User: The target is an excisionase family DNA binding protein from Micromonosporaceae.

Target sequence: MWTEERIRALGAVTTVATAASIFAISRSTAYELVQLNEFPVPVLRFGSRYRVPVAAIIAALHMAPAADSEEPHRTT

Starting nanobody, numbered sequentially: QVQLQESGGGLVQAGGSLRLSCAASGSTFVIVGMGWYRQAPGKLRELVAAINIIGRTSYADSVKGRFTISRDNAKNTVYLQMNSLKAEDTAVYYCNAGAFRGVRAYEYWGQGTQVTVSS

All structures and outcomes here come from computational prediction, without experimental confirmation.

What happens with V30I and I54N together?

Reply: The binder's Val30, in CDR1, rests against target Phe23 and Pro40, while its Ile54, in CDR2, contacts target Trp2, Thr3, Ile7 and Leu61. The modelled interface deteriorates sharply, and no reliable binding arrangement emerges. A polar asparagine may suit that largely hydrophobic patch poorly, but either mutation could be responsible.

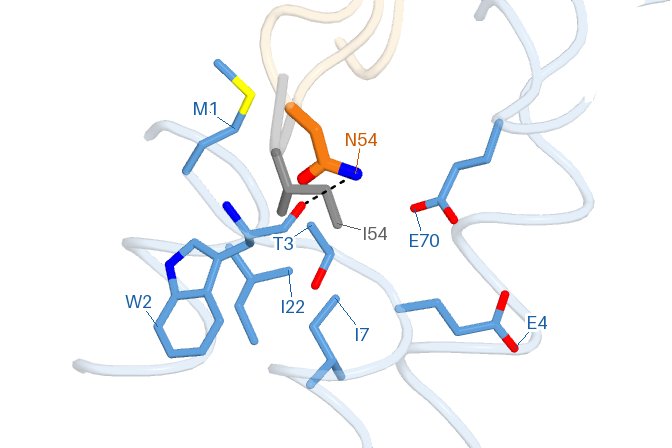
I54N near target Trp2, Thr3 and Ile7, with the old side chain gray, the new one orange and target residues blue. In every panel, a dashed line is a polar contact in that particular model; the text goes by what most predictions agree on, which may be fewer bonds.

User: What about V32I?

Reply: Val32 in CDR1 lies against target Phe23. The design is predicted to bind more weakly. Isoleucine keeps that contact and also reaches target Ala64, so the contacts alone don't explain the loss.

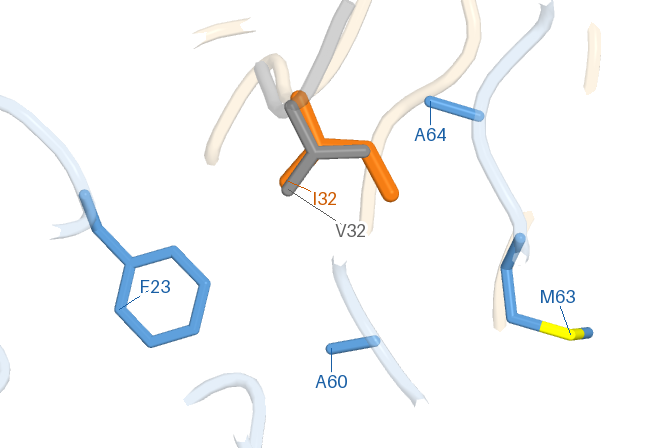
V32I beside target Phe23 and Ala64.

User: And V32I combined with N52T?

Reply: Alongside Val32's contact with target Phe23, Asn52 in CDR2 grazes target Leu61 and Ala64. The predicted effect is strongly negative, leaving the nanobody's placement uncertain. Since V32I alone costs less, threonine probably adds to the damage, perhaps by branching close to the backbone.

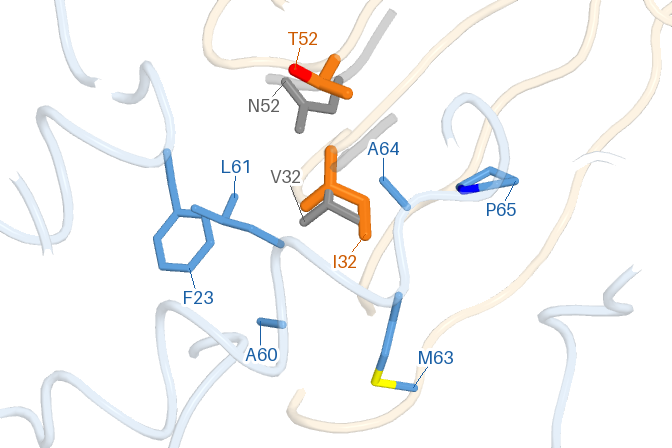
V32I and N52T with target Phe23, Leu61 and Ala64.

User: How does V30Y fare?

Reply: This replaces the small valine that meets target Phe23 and Pro40. It is predicted to destabilize the complex severely, and the model finds no convincing docking. A tyrosine ring is probably too large for this spot.

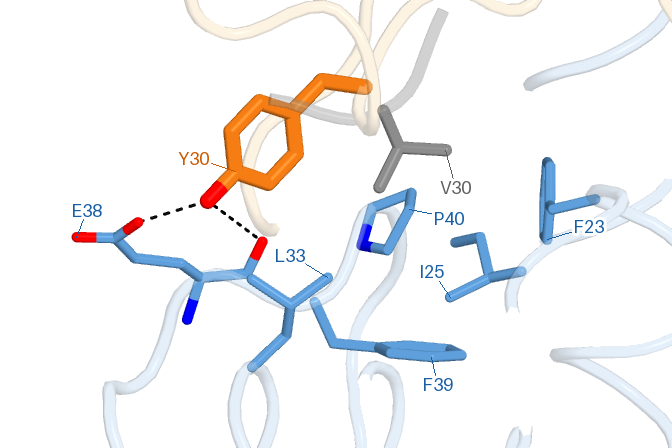
V30Y near target Phe23 and Pro40.

User: What do G33D and N52R do?

Reply: The binder's Gly33 just brushes target Pro65, and Asn52 sits at the edge of target Leu61 and Ala64. Together the mutations are predicted to weaken binding. The nanobody shifts, with Asp33 only skimming target Arg74, and Arg52 skimming target Leu61 and His62. Binder Ile54 loses target Thr3 and Ile7, so the new charges may cost hydrophobic packing while offering little in return.

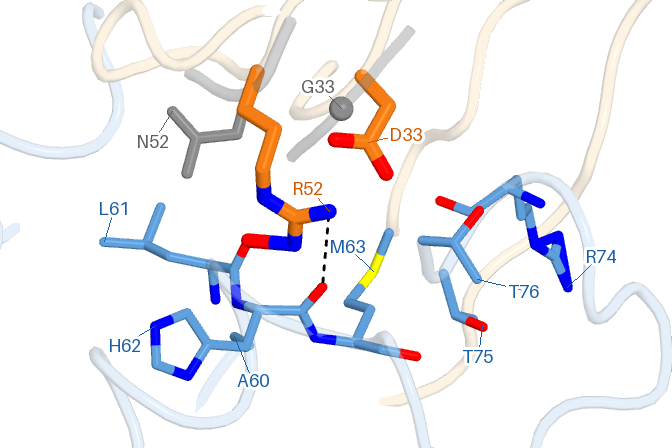
N52R and G33D with target Leu61, His62 and Arg74.

User: What about T28S?

Reply: Thr28 in CDR1 makes only glancing contact with target Leu33 and Glu38. Predicted binding is essentially unchanged. Serine still grazes Leu33, and the missing methyl group seems to matter little at this peripheral position. The parent sequence stays as it is.

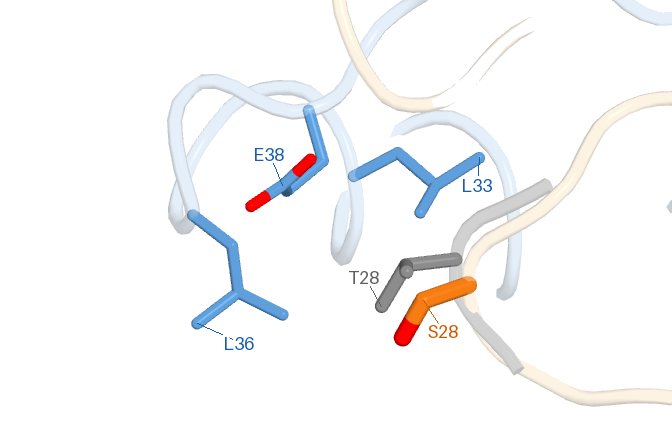
T28S near target Leu33 and Glu38.

User: And M34A?

Reply: The binder's Met34 has just a faint contact with target Pro65. The design is predicted to bind far more weakly, with no dependable placement on the target. That contact hardly explains so large a loss. This methionine usually points into a nanobody's core, so alanine may leave CDR1 poorly supported.

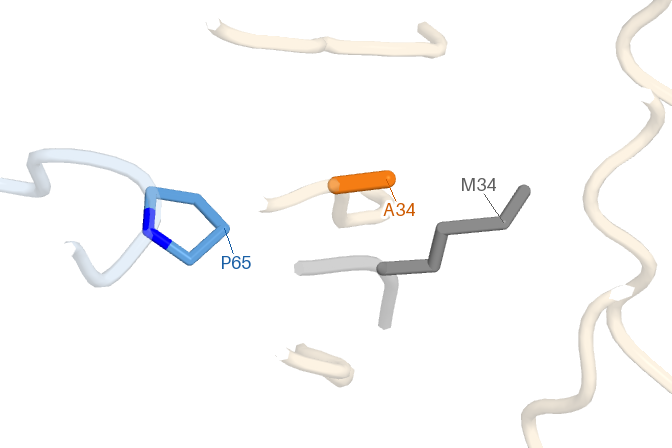
M34A with target Pro65.

User: What if V32A is paired with G33T?

Reply: In the parent sequence, Val32 meets target Phe23 and Gly33 lies lightly against target Pro65. The modelled interface deteriorates. Neither new residue keeps a stable contact, and as the nanobody moves, its Val30 gains target Ile25 while its Ile54 loses target Ile7. Alanine may be too short to cover Phe23, though the threonine could also contribute.

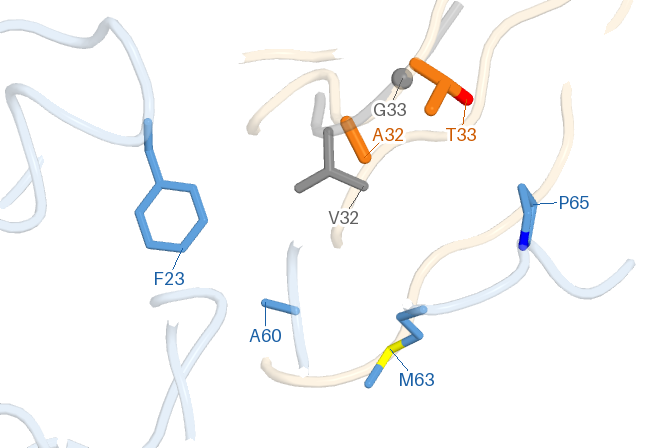
V32A and G33T near target Phe23 and Pro65.

User: How about G102R and V103I in CDR3?

Reply: Gly102 hydrogen-bonds through its backbone to target Glu38, and Val103 contacts target Val41. The predicted effect is negative. Arg102 rests against Glu38 without those hydrogen bonds or a salt bridge. Ile103 forms a backbone hydrogen bond with target Pro40 and contacts Pro42 instead of Val41, while binder Asn96 gains target Pro65. These gains may not repay the lost bonding to Glu38.

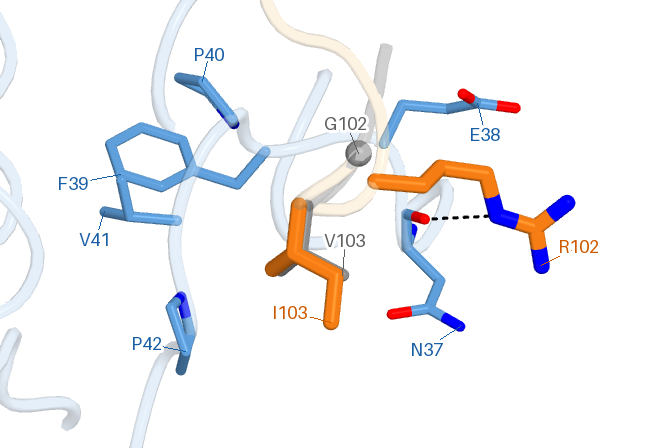
V103I and G102R along target Glu38 to Pro42.

User: What comes of I53M with N96W?

Reply: Ile53 in CDR2 covers target Phe23 and Ala24, and Asn96 in CDR3 only grazes target Pro65. The pair is predicted to destabilize the complex. The nanobody shifts, Met53 adds target Leu61, and Trp96 spreads over target Met63, Ala64 and Pro65. Binder Tyr37, Asn52 and Arg101 also gain contacts. This broader interface leaves the loss unexplained, although the added bulk might strain the fit.

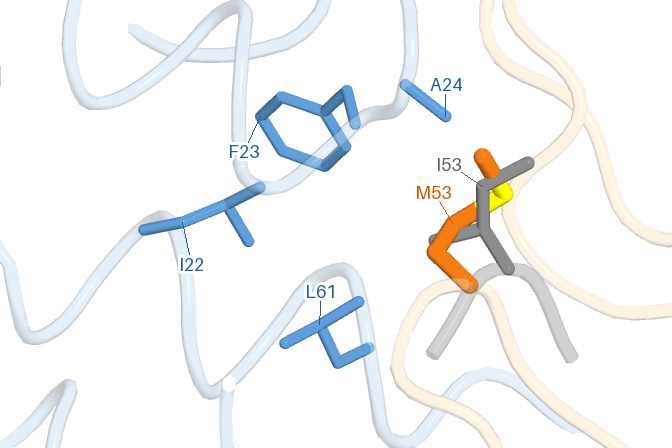
I53M with target Phe23, Ala24 and Leu61.

User: What does G33R do?

Reply: Gly33, having no side chain, makes minimal contact with target Pro65. The mutation is predicted to strengthen binding, and this design becomes the parent sequence. The nanobody repositions, and Arg33 settles against Pro65. A long, flexible, positive side chain may suit this position, although the shift itself could supply part of the gain.

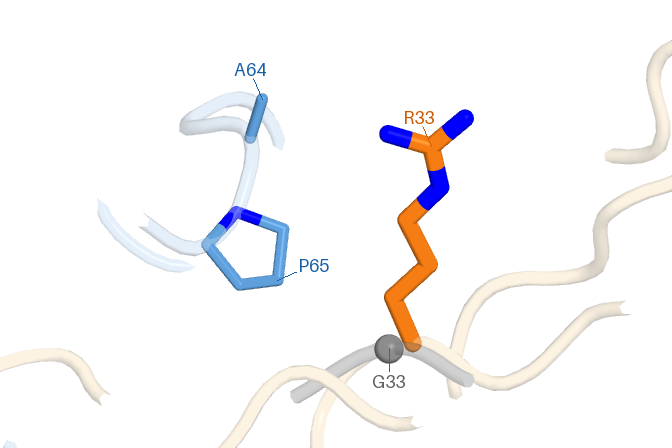
G33R beside target Ala64 and Pro65.

User: On that parent sequence, what about I53R and I54P?

Reply: Ile53 lies on target Phe23 and Ala24, and Ile54 on target Trp2, Thr3, Ile7 and Leu61. The predicted effect is severely negative, with no trustworthy bound arrangement. Arginine brings charge to a nonpolar surface and proline constrains the loop, so either could disrupt CDR2's fit.

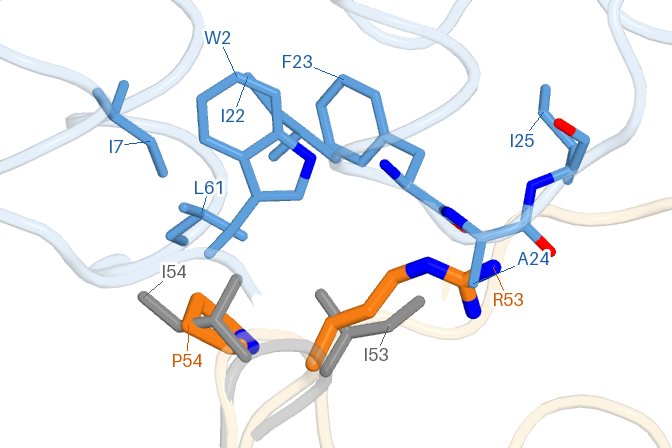
I54P and I53R, overlaid on the parent's pose, near target Trp2, Ile7, Phe23 and Leu61.

User: And I53V with F100L?

Reply: Ile53 contacts target Phe23 and Ala24, while Phe100 in CDR3 meets target Pro40, Ala60 and Met63. This design is predicted to bind more tightly, so both mutations join Arg33 in the parent sequence. Val53 retains Phe23, Leu100 retains Pro40 and Met63, and binder Asn52 now hydrogen-bonds to the backbone of target Leu61. Smaller hydrophobic side chains may let the surfaces sit closer, but neither mutation can be credited separately.

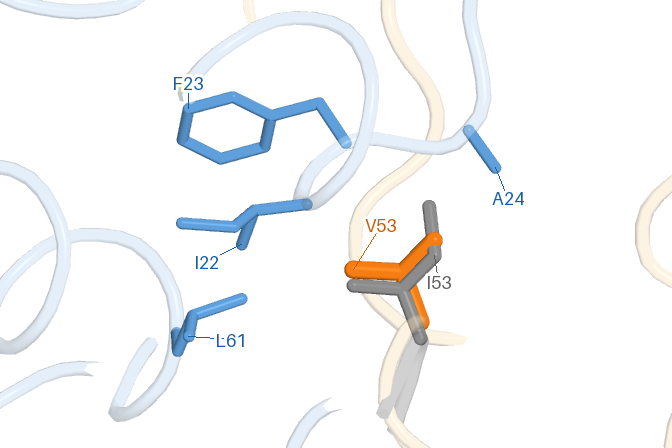
I53V near target Phe23 and Ala24.

User: What happens with R33K?

Reply: In the current parent sequence, Arg33 hydrogen-bonds to the backbone of target Met63 and Ala64 and leans on Ala64 and Pro65. The predicted effect is neutral, so arginine stays. Lysine holds no consistent contact, and binder Tyr37, Glu107 and Trp109 lose target Ala66. Meanwhile, binder Gly102 gains a hydrogen bond to target Glu38 and binder Ala105 reaches target Met63. These changes may balance, and arginine's particular contacts appear dispensable.

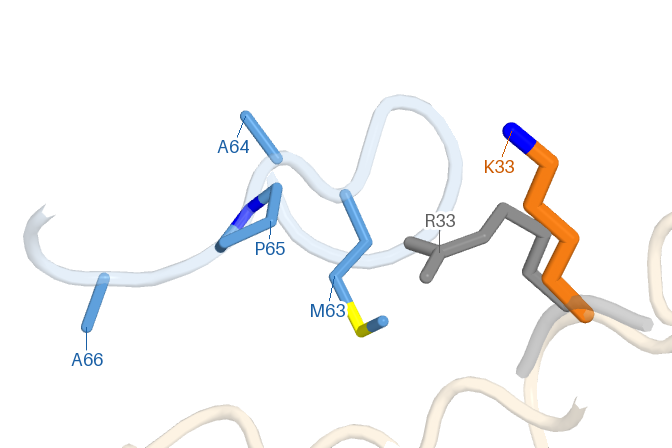
R33K with target Met63 to Ala66.

User: What about R56L?

Reply: Arg56 in CDR2 forms a salt bridge with target Glu4. The modelled interface is about as good as before, and the parent sequence is kept. Leucine makes no lasting contact, and binder Arg33 loses its hydrogen bond to target Ala64. The salt bridge probably contributes little, as is common for charge pairs exposed to water.

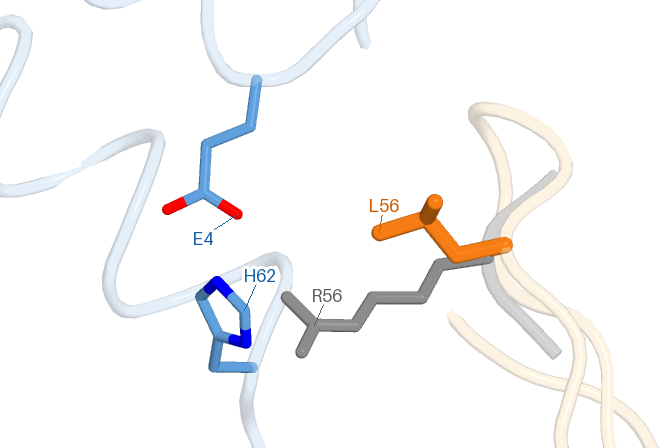
R56L near target Glu4 and His62.

User: How do G102D and E107Y fare?

Reply: In CDR3, Gly102 pairs backbone to backbone with target Glu38, and Glu107 touches target Ala66. The modelled interface improves, and both mutations enter the parent sequence. Asp102 pairs with the backbone of target Phe39, binder Val103 pairs with Pro40, and binder Leu100 reaches Ala60. Tyr107 lies across target Met63, Pro65 and Ala66 and hydrogen-bonds to Ala64's backbone, which binder Arg33 releases. An aromatic ring plausibly suits this nonpolar stretch better than a carboxylate, though the new backbone pairing could matter as much.

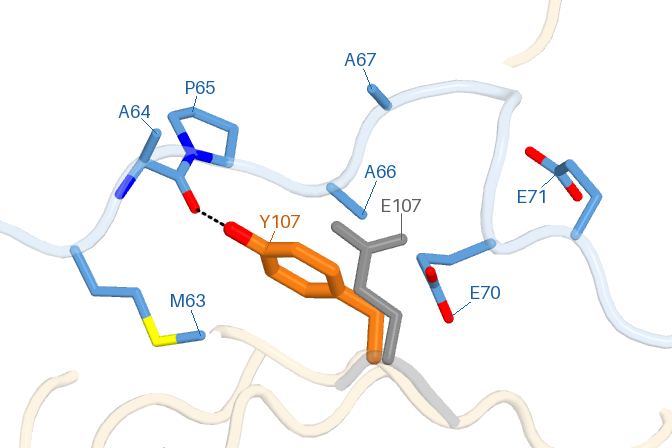
E107Y along target Met63 to Ala66.

User: And N52L with I54H?

Reply: The binder's Asn52 hydrogen-bonds to target Leu61's backbone, and Ile54 sits among target Trp2, Thr3, Ile7 and Leu61. The mutations are predicted to weaken binding greatly. The nanobody shifts, leaving Leu52 in marginal contact with Leu61 and His54 touching only that same residue. Losing the hydrogen bond, the hydrophobic packing or both probably accounts for the decline.

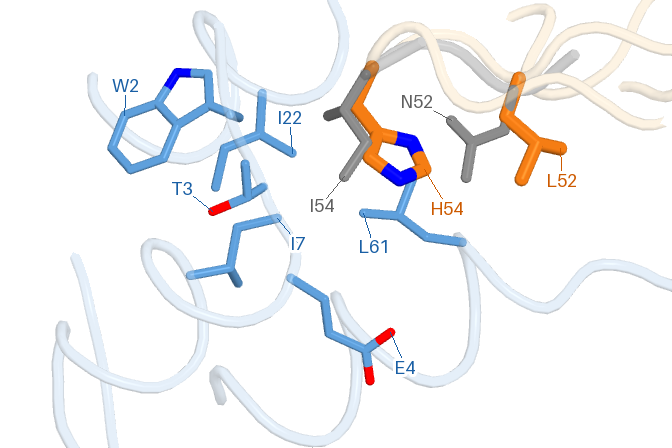
I54H and N52L near target Trp2, Ile7 and Leu61.

User: Which design is best overall, and what does this target want from a binder?

Reply: The best design carries G33R, I53V, F100L, G102D and E107Y. It is predicted to bind far more tightly than the starting nanobody, with a confidently modelled interface.

Final sequence: QVQLQESGGGLVQAGGSLRLSCAASGSTFVIVRMGWYRQAPGKLRELVAAINVIGRTSYADSVKGRFTISRDNAKNTVYLQMNSLKAEDTAVYYCNAGALRDVRAYYYWGQGTQVTVSS

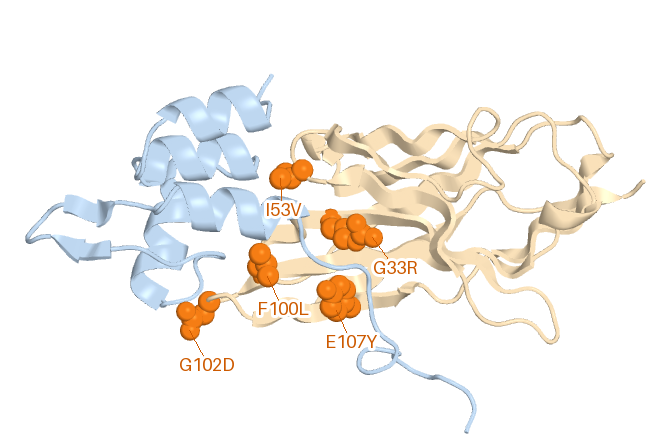
The final complex, with the target pale blue, the binder pale orange and side chains that differ from the start as orange spheres.

The predictions favor compact hydrophobic side chains at the center: binder Val30, Val32 and Val53 around target Phe23, Ile54 against target Trp2, Ile7 and Leu61, and Leu100 against target Pro40, Ala60 and Met63. They also favor backbone hydrogen bonds, from binder Asn52 to target Leu61 and from binder Asp102 and Val103 to target Phe39 and Pro40.

Along target Met63 to Ala66, the favored combination is tyrosine at binder position 107 and a long, positive side chain at 33. Binder framework residues Tyr37, Arg45 and Trp109 extend the interface along the target's tail, while positions 28 and 56 tolerate the substitutions tried.

The predictions argue against enlarging binder Val30 or Val32 and against trimming Met34. Every design replacing Asn52 or Ile54 also fares worse, though always with another mutation present. Extra contacts from bulkier residues do not by themselves mean tighter predicted binding.